The target was a DUF2577 family protein from Lysinibacillus, possibly just one domain of it.

Target sequence: MATKPAIPKEGSGSSRLIGSIRAVGYNAGGTLKAATITSEHPNLKVLLDVDTLEIDDDIIICNPHLLPYTETVRINGQEATIEYDSKLKAGVRVLVFEPEHQQQLYVLSLSDK

The starting binder was a 92-residue miniprotein: SYYDELKNLVIKFLQSDSEEDDEYYLQQIAELFDKMSERGFVKEGRWLNLFEAEDDDGELKTYYLKVEELDNAYRVEITAGKEHYEKVIKKQ

The predicted pose of the binder on its target:
């Protein structure tokens, strides 16, 4: 038997105030949240610290420098390729941005905490 | 807006204390979500960040909604904090 999530306090009293403050700040964005990578590229999954929700890869948008990529550089006049492996291994801590009224999540950076 | 309507339905569902009212609000939630999906506002089977609210302890939580169409049914899921609710309801 599933347990319903908690009823918002005051029907939206406090939540209306906090929602209004966040909406003014979040009509530009959303909420920054700490999270942990639970599955590596190419099947990324992210677990938010404050929720039990695990986000699947198809709605995760990453800073491309956290994923595998290559660069072409010149070394003493010769072209060379540098290959970077994914930084998003299982257990890695990240900072994510989560827009309200959207169905996607942005992985912005690694986090030291 | 659609999001305000959906939020209100979710809140009414959470406040409901009878199985009959639960089913009524879940049907309304699924039908509105389906309408929104037809118009391109949401995609089924994906979590929607619907609204944020404080619980009784003053802890700010994000309420997520996912609706998925099945054969002659909807799966409706609601997550907030560490709580997860799921119900499969028959289409009318």
């Amino acid at each position: 038997m599933a347990t319903k999530p908690a009823i918002p306090k005051e029907g939206s009293g406090s939540s209306r105030l906090i929602g209004s403050i966040r909406a003014v700040g979040y009509n530009a964005g959303g909420t920054l949240k700490a999270a942990t990578i639970t599955s590596e590229h190419p099947n990324l999954k992210v677990l938010l610290d404050v929720d039990t929700l695990e986000i699947d890869d198809d709605i995760i948008i990453c800073n491309p420098h956290l994923l595998p990529y290559t660069e072409t550089v010149r070394i003493n006049g010769q072209e060379a390729t540098i290959e970077y492996d994914s930084k998003l291994k299982a257990g890695v801590r990240v900072l994510v941005f989560e827009p309200e009224h959207q169905q996607q999540l942005y992985v912005l950076s690694l986090s030291d905490k | 807006s659609y999001y305000d309507e959906l939020k209100n339905l979710v809140i009414k569902f959470l406040q409901s204390d009878s199985e009959e009212d639960d089913e009524y609000y879940l049907q309304q939630i699924a039908e509105l979500f389906d309408k929104m999906s037809e118009r391109g506002f949401v995609k089924e089977g994906r979590w929607l960040n619907l609204f944020e609210a404080e619980d009784d302890d003053g802890e700010l939580k994000t309420y997520y909604l996912k609706v998925e169409e099945l054969d002659n049914a909807y799966r409706v899921e609601i997550t907030a904090g560490k709580e997860h609710y799921e119900k499969v309801i028959k289409k009318q």

The site spanned target Thr31 and Lys33, the stretch from Leu48 to Ile59, and the strand and loop from Glu98 to Gln103. All structures and outcomes here came from computation, not from experiment. Each mutant was built on the best design so far, the incumbent, and compared with it. Changes always refer to binder residues.

## Mutant 1

Y3Q+V42P+Y63W altered helix residue Tyr3, which lay against target His101, loop residue Val42, which met target Gln103, and strand residue Tyr63, which touched target Pro8 and hydrogen-bonded to the Ala6 backbone. Predicted affinity was lower. No reliable complex emerged, so the cause remained unclear.

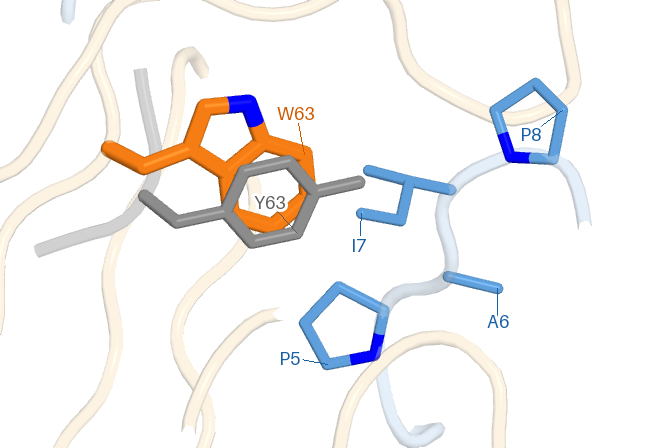
Y63W near target Ala6 and Pro8, with the old side chain gray, the new one orange and target residues blue. Dashes in these pictures mark polar contacts in a single prediction; only those that persist from model to model count as bonds in the text.

## Mutant 2

L60V+T62Q+Y63F fell in the second strand. Leu60 had no lasting contact, Thr62 hydrogen-bonded to target Lys33, and Tyr63 to the target Ala6 backbone. The mutant scored far below the incumbent and could not be placed with confidence. Phenylalanine lacks tyrosine's hydrogen-bonding hydroxyl, which may have contributed.

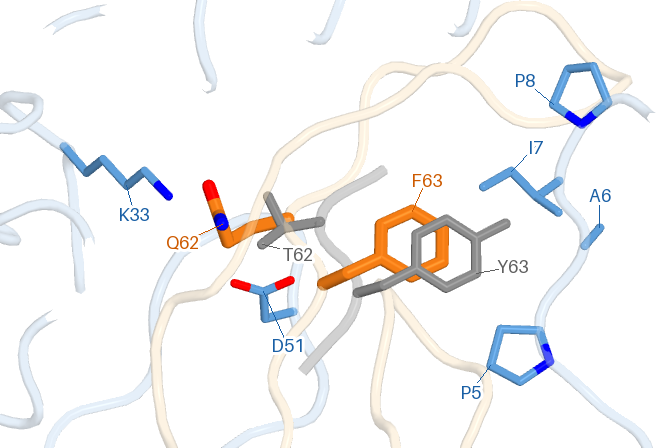
Y63F and T62Q with target Ala6, Pro8 and Lys33.

## Mutant 3

In L50I+Y64N, the Leu50 backbone had bonded to target His101, while Tyr64 had hydrogen-bonded to target Lys33 and Glu98 and rested on Leu53. The pair was predicted to be very damaging, and its pose was uncertain. Asparagine may have been too short to reach tyrosine's partners.

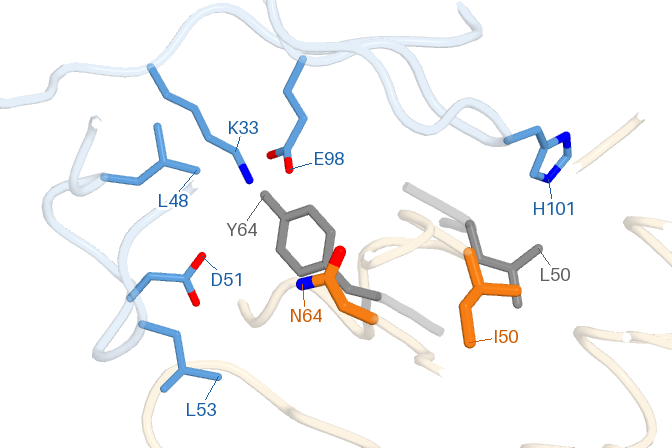
Y64N and L50I with target Lys33, Leu53, Glu98 and His101.

## Mutant 4

F51Y+Y64R replaced Phe51, a first-strand residue against target Pro8, and Tyr64, the partner of target Lys33, Leu53 and Glu98. Predicted binding was improved, and this became the incumbent.

Arg64 formed salt bridges with target Asp51 and Glu98, despite the like charge of target Lys33 nearby. Tyr51 only grazed target Glu100. Binder Asn49 gained hydrogen bonds to the target backbone, while binder Arg46 lost its salt bridge to target Asp58. Arginine's broad cationic head can serve two carboxylates at once, making it the likelier, though unproven, source of the gain.

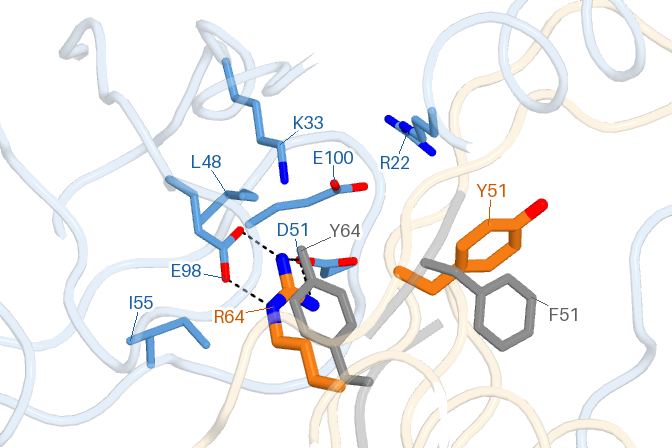
Y64R and F51Y with target Lys33, Asp51, Glu98 and Glu100.

## Mutant 5

F41L+N49T+E52N changed one loop and two first-strand residues. Phe41 made no steady contact. Asn49 ran along target residues 98 to 102, hydrogen-bonding to their backbone. Glu52 bonded to target Thr31 and Lys33 but sat near the acidic Glu98 and Glu100. The set was predicted to be advantageous and was carried forward.

Thr49 kept the backbone pairing with target His101 and Gln102 and hydrogen-bonded to Glu98. Asn52 hydrogen-bonded to target Glu100, and Leu41 stayed out of contact. Removing an acid from an acidic patch plausibly outweighed the lost Lys33 salt bridge, and threonine generally suits strands.

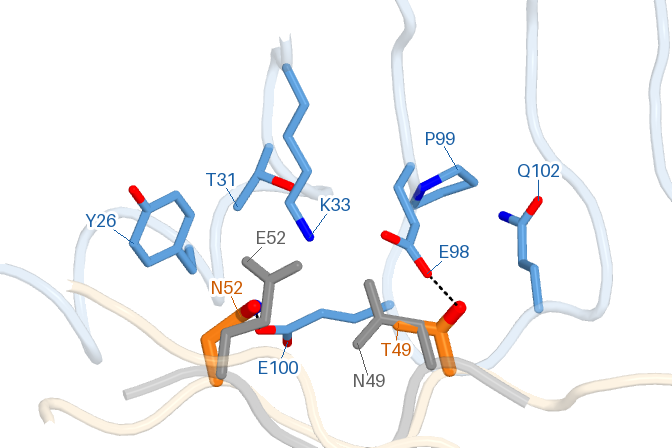
N49T and E52N with target Thr31, Lys33, Glu98 and Glu100.

## Mutant 6

D56H+R64Y changed Asp56, a loop residue that brushed target Lys9, and Arg64, which bridged target Asp51 and Glu98. Predicted affinity was much lower. His56 remained marginal, while Tyr64 hydrogen-bonded to both acids and target Lys33. Neutral hydrogen bonds were probably a poor substitute for salt bridges here.

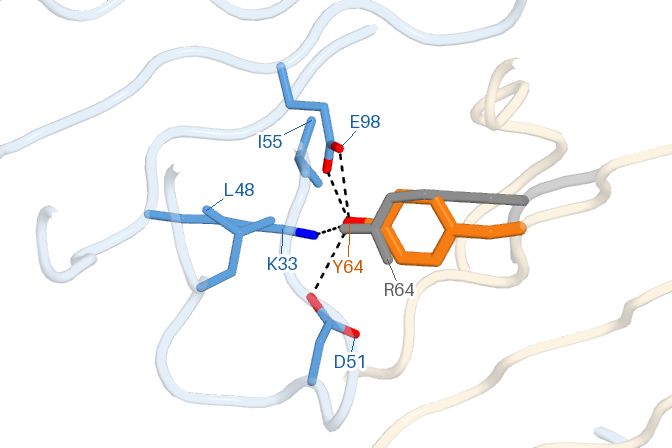
R64Y with target Lys33, Asp51 and Glu98.

## Mutant 7

T49N+L60E replaced Thr49, hydrogen-bonded to target Glu98, and Leu60, in faint contact with target Arg22. This was predicted to impair binding. Asn49 bonded to the backbone of target Glu98 and Pro99 instead, and Glu60 found no stable partner. That fit a preference for threonine at 49, although Glu60 could have shared the blame.

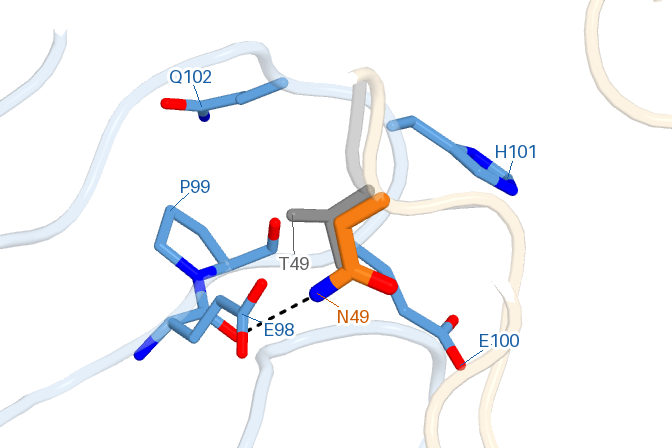
T49N with target Glu98 through Gln102.

## Mutant 8

Q15F+R64K exchanged Gln15, a helix residue against target Ile7, and the salt-bridging Arg64. Predicted binding was sharply reduced. Yet Phe15 still met target Ile7, and Lys64 still paired with both acids, so these contacts did not explain the drop. Binder Trp47 lost touch with target Leu53, and lysine's smaller head may have bridged less effectively.

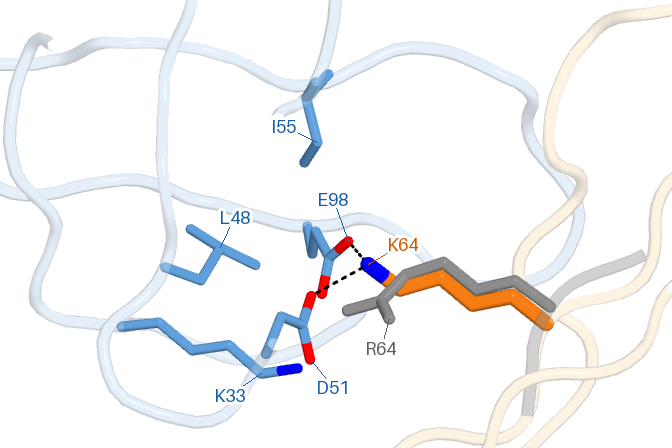
R64K with target Lys33, Asp51 and Glu98.

## Mutant 9

R64E+K82F reversed the charge facing target Asp51 and Glu98 and replaced Lys82, a loop residue against target Thr52. It scored far below the incumbent, with no trustworthy pose. A glutamate between two carboxylates would be expected to repel both.

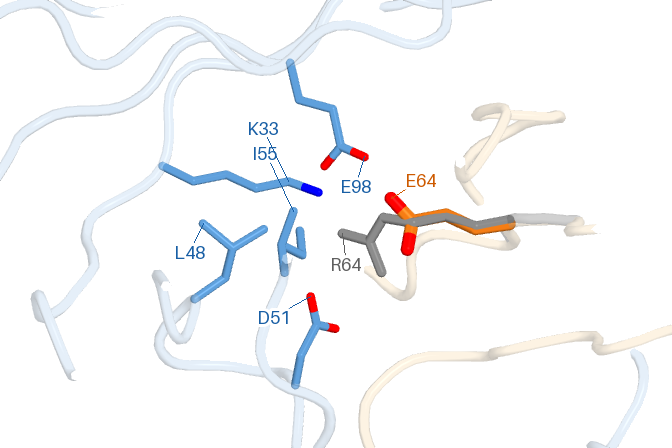
R64E overlaid on the incumbent's pose, with target Lys33, Asp51 and Glu98.

## Mutant 10

T49H+R64Y changed two residues that both bonded to target Glu98. The combination was predicted to impair binding severely. His49 kept the backbone pairing but hydrogen-bonded to the target Pro99 backbone instead of Glu98, and Tyr64 offered no salt bridges. Binder Asn52 also lost its bond to target Glu100. The acidic patch was probably less well satisfied.

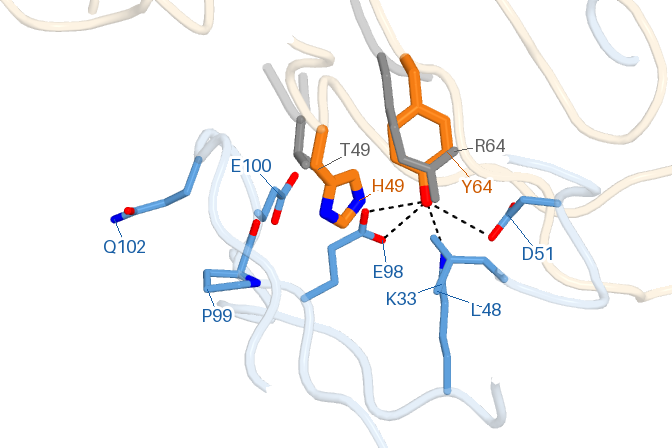
T49H and R64Y with target Asp51, Glu98, Pro99 and Glu100.

## Mutant 11

V42I+L48F+R64Y involved Val42, beside target Gln103, binder Leu48, lying along target His101 to Gln103, and Arg64, between the two acids. Predicted affinity was far lower. Ile42 and Phe48 kept their predecessors' partners, while Tyr64 again traded salt bridges for hydrogen bonds, which made it the main suspect.

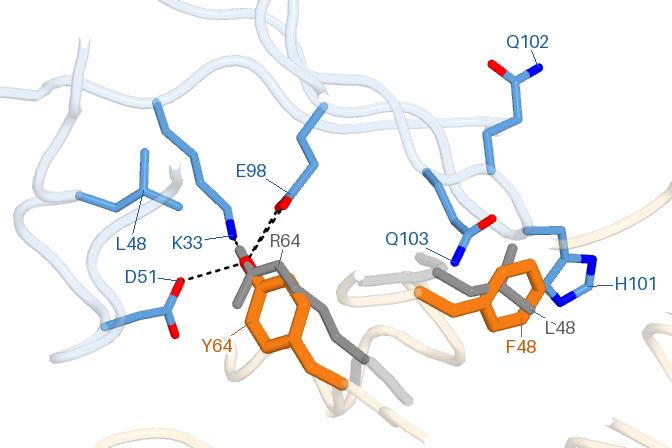
R64Y and L48F with target Asp51, Glu98 and His101 through Gln103.

## Mutant 12

R46K+L50T altered Arg46, a loop residue resting on target Asp58 and Ile59, and Leu50. Their backbones had bonded to target Gln103 and His101, respectively. Predicted binding was greatly reduced, and no dependable complex was found. Either side chain might have been supporting the local shape behind those bonds.

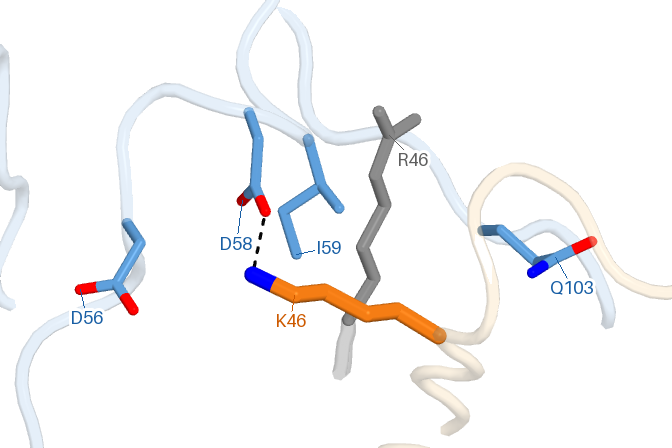
R46K with target Asp58, Ile59 and Gln103.

## Mutant 13

D4T+T49S+R64N changed Asp4, a helix residue just reaching target His101, along with Thr49 and Arg64, both partners of target Glu98. The trio was predicted to be highly damaging, and its placement was unreliable. Asparagine lacks arginine's reach and charge, and serine favors strands less than threonine does, so both may have hurt.

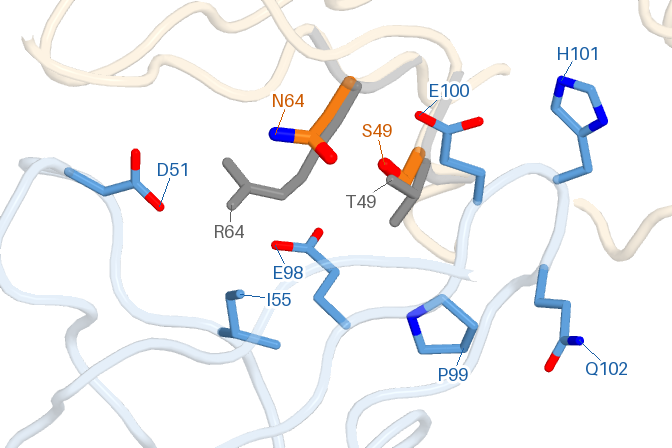
T49S and R64N overlaid on the incumbent's pose, with target Asp51 and Glu98 through Gln102.

## Mutant 14

I78T+K82I replaced Ile78, a third-strand residue grazing target Pro5, and Lys82, which touched target Thr52 and bonded to it through its backbone. Predicted binding was essentially unchanged, and the incumbent stayed. Both new residues kept the same contacts, suggesting that the charge at 82 mattered little.

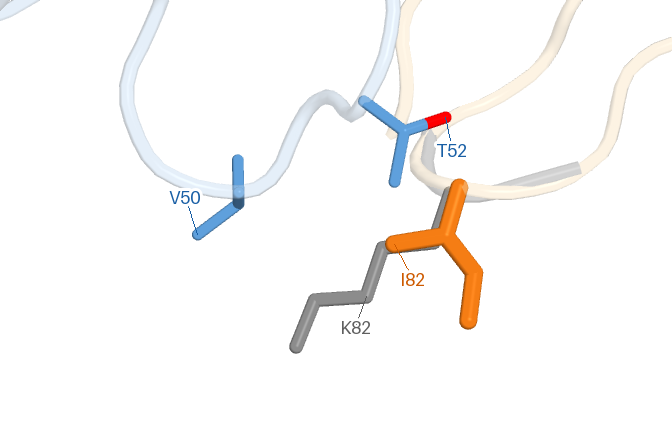
K82I with target Val50 and Thr52.

## Mutant 15

L14K+F33N+V42A removed three hydrophobic side chains. Leu14, in the first helix, lay against target Pro5 and Ile7. Phe33, in the second, skimmed target Gln103, which Val42 touched more fully. The mutant scored above the incumbent and replaced it.

Lys14 and Asn33 had no steady target contacts, and Ala42 only brushed Gln103, so direct contacts did not explain the gain. Elsewhere, binder Arg64 settled against target Asp51, the Asn52 backbone bonded to target Glu100, and Lys82 shifted from target Thr52 to Val50. The binder may have seated slightly differently.

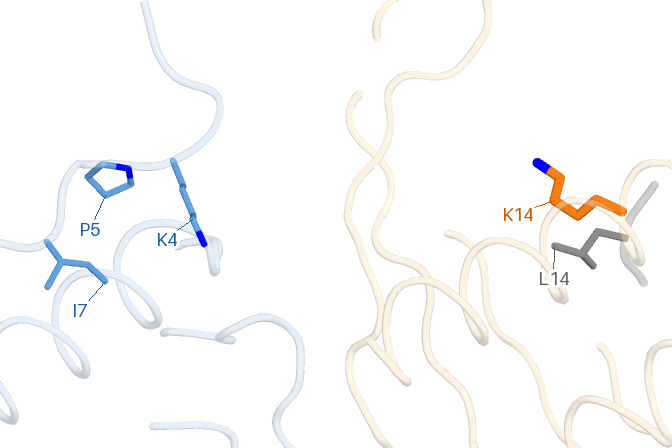
L14K with target Lys4, Pro5 and Ile7.

## Mutant 16

K43S+R64K+G81K changed Lys43, whose backbone bonded to target Gln103, Arg64, now against target Leu53 as well as both acids, and Gly81, a loop residue just touching target Asp51. Predicted affinity was much lower, with no credible pose. Lysine may again have stood in poorly for arginine, and losing glycine could have strained the loop.

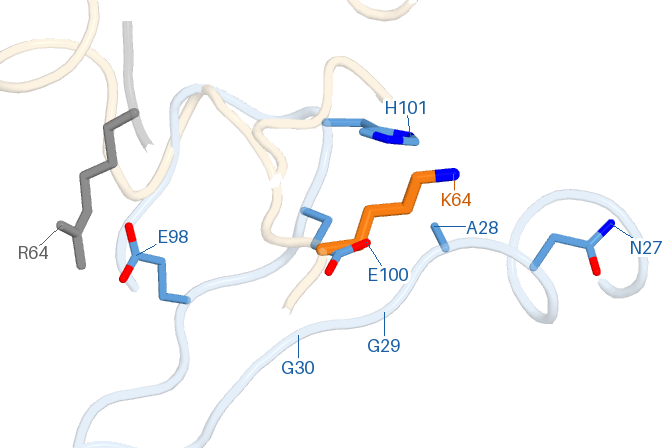
R64K overlaid on the incumbent's pose, with target Glu98, Glu100 and His101.

## Mutant 17

In Y3F+W47Y+R64E, Tyr3 had hydrogen-bonded to the target His101 backbone, loop residue Trp47 had covered target Leu53, and Arg64 had paired with the acids. The set was predicted to be very damaging and left the pose in doubt. Repulsion at 64 was a likely cause, perhaps compounded by the lost Tyr3 hydroxyl.

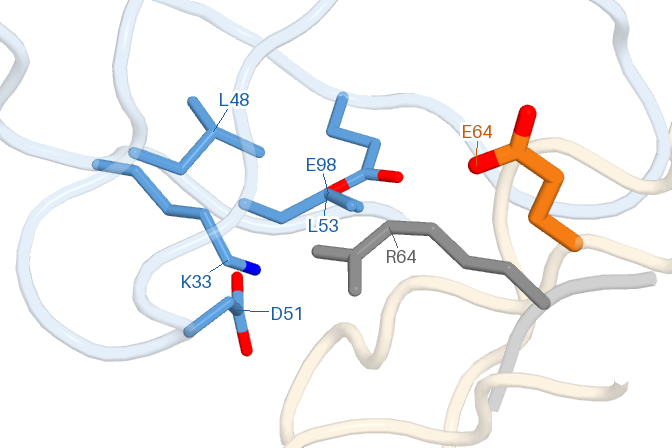
R64E overlaid on the incumbent's pose, with target Asp51, Leu53 and Glu98.

## Mutant 18

A42Y+K43A+R64S altered Ala42 and Lys43, both next to target Gln103, plus the bridging Arg64. It scored well below the incumbent and could not be positioned reliably. Serine could hardly span target Asp51 and Glu98, and tyrosine may have crowded the loop.

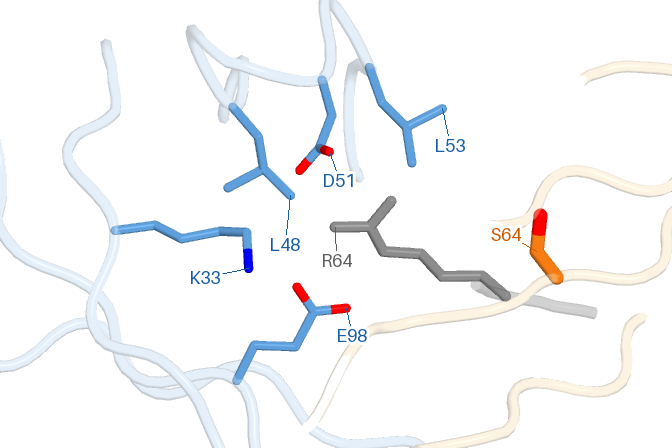
R64S overlaid on the incumbent's pose, with target Asp51, Leu53 and Glu98.

## Mutant 19

W47F+T49H+R64Y shrank the ring against target Leu53 and replaced Thr49 and Arg64, the partners of target Glu98. Predicted binding was strongly reduced, and the geometry was uncertain. This echoed mutant 10, so Phe47 need not have been responsible.

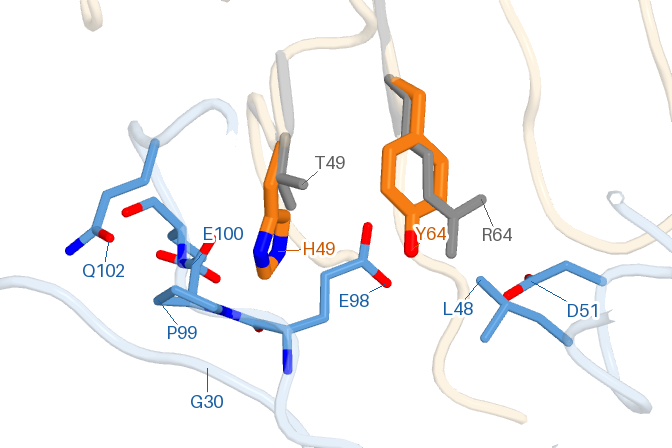
T49H and R64Y overlaid on the incumbent's pose, with target Asp51, Glu98 and Glu100.

## What the target favored

The best design was mutant 15, carrying L14K+F33N+F41L+V42A+N49T+F51Y+E52N+Y64R. It scored far above the start, with a confidently predicted interface.

Final sequence: SYYDELKNLVIKFKQSDSEEDDEYYLQQIAELNDKMSERGLAKEGRWLTLYNAEDDDGELKTYRLKVEELDNAYRVEITAGKEHYEKVIKKQ

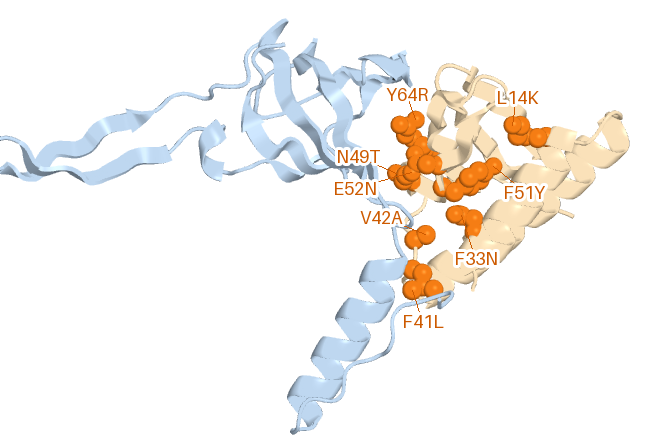
The final complex, with the target pale blue, the binder pale orange and side chains that differ from the start as orange spheres.

No change was tested alone, so these preferences were inferred from combinations. The clearest was arginine at binder position 64, bridging target Asp51 and Glu98 beside Leu53. Every mutant that replaced it scored far lower, even with lysine.

The predictions also favored a binder strand, residues 48 to 52, running along target Glu98 to Gln103. It had hydrophobic Leu48, backbone bonds from positions 49 and 50, threonine at 49 bonding to target Glu98, and neutral asparagine at 52 facing target Glu100.

Around that core, binder Tyr3 met target His101, Trp47 covered target Leu53, Thr62 bonded to target Lys33, and the backbones of Lys43 and Arg46 held target Gln103. Position 82 was predicted to tolerate a hydrophobic residue, and hydrophobic contact with the target's N-terminal segment appeared dispensable.

The predictions argued against acids facing target Asp51, Glu98 or Glu100, against short or neutral side chains at 64, and, more tentatively, against replacing Leu50 or Thr49.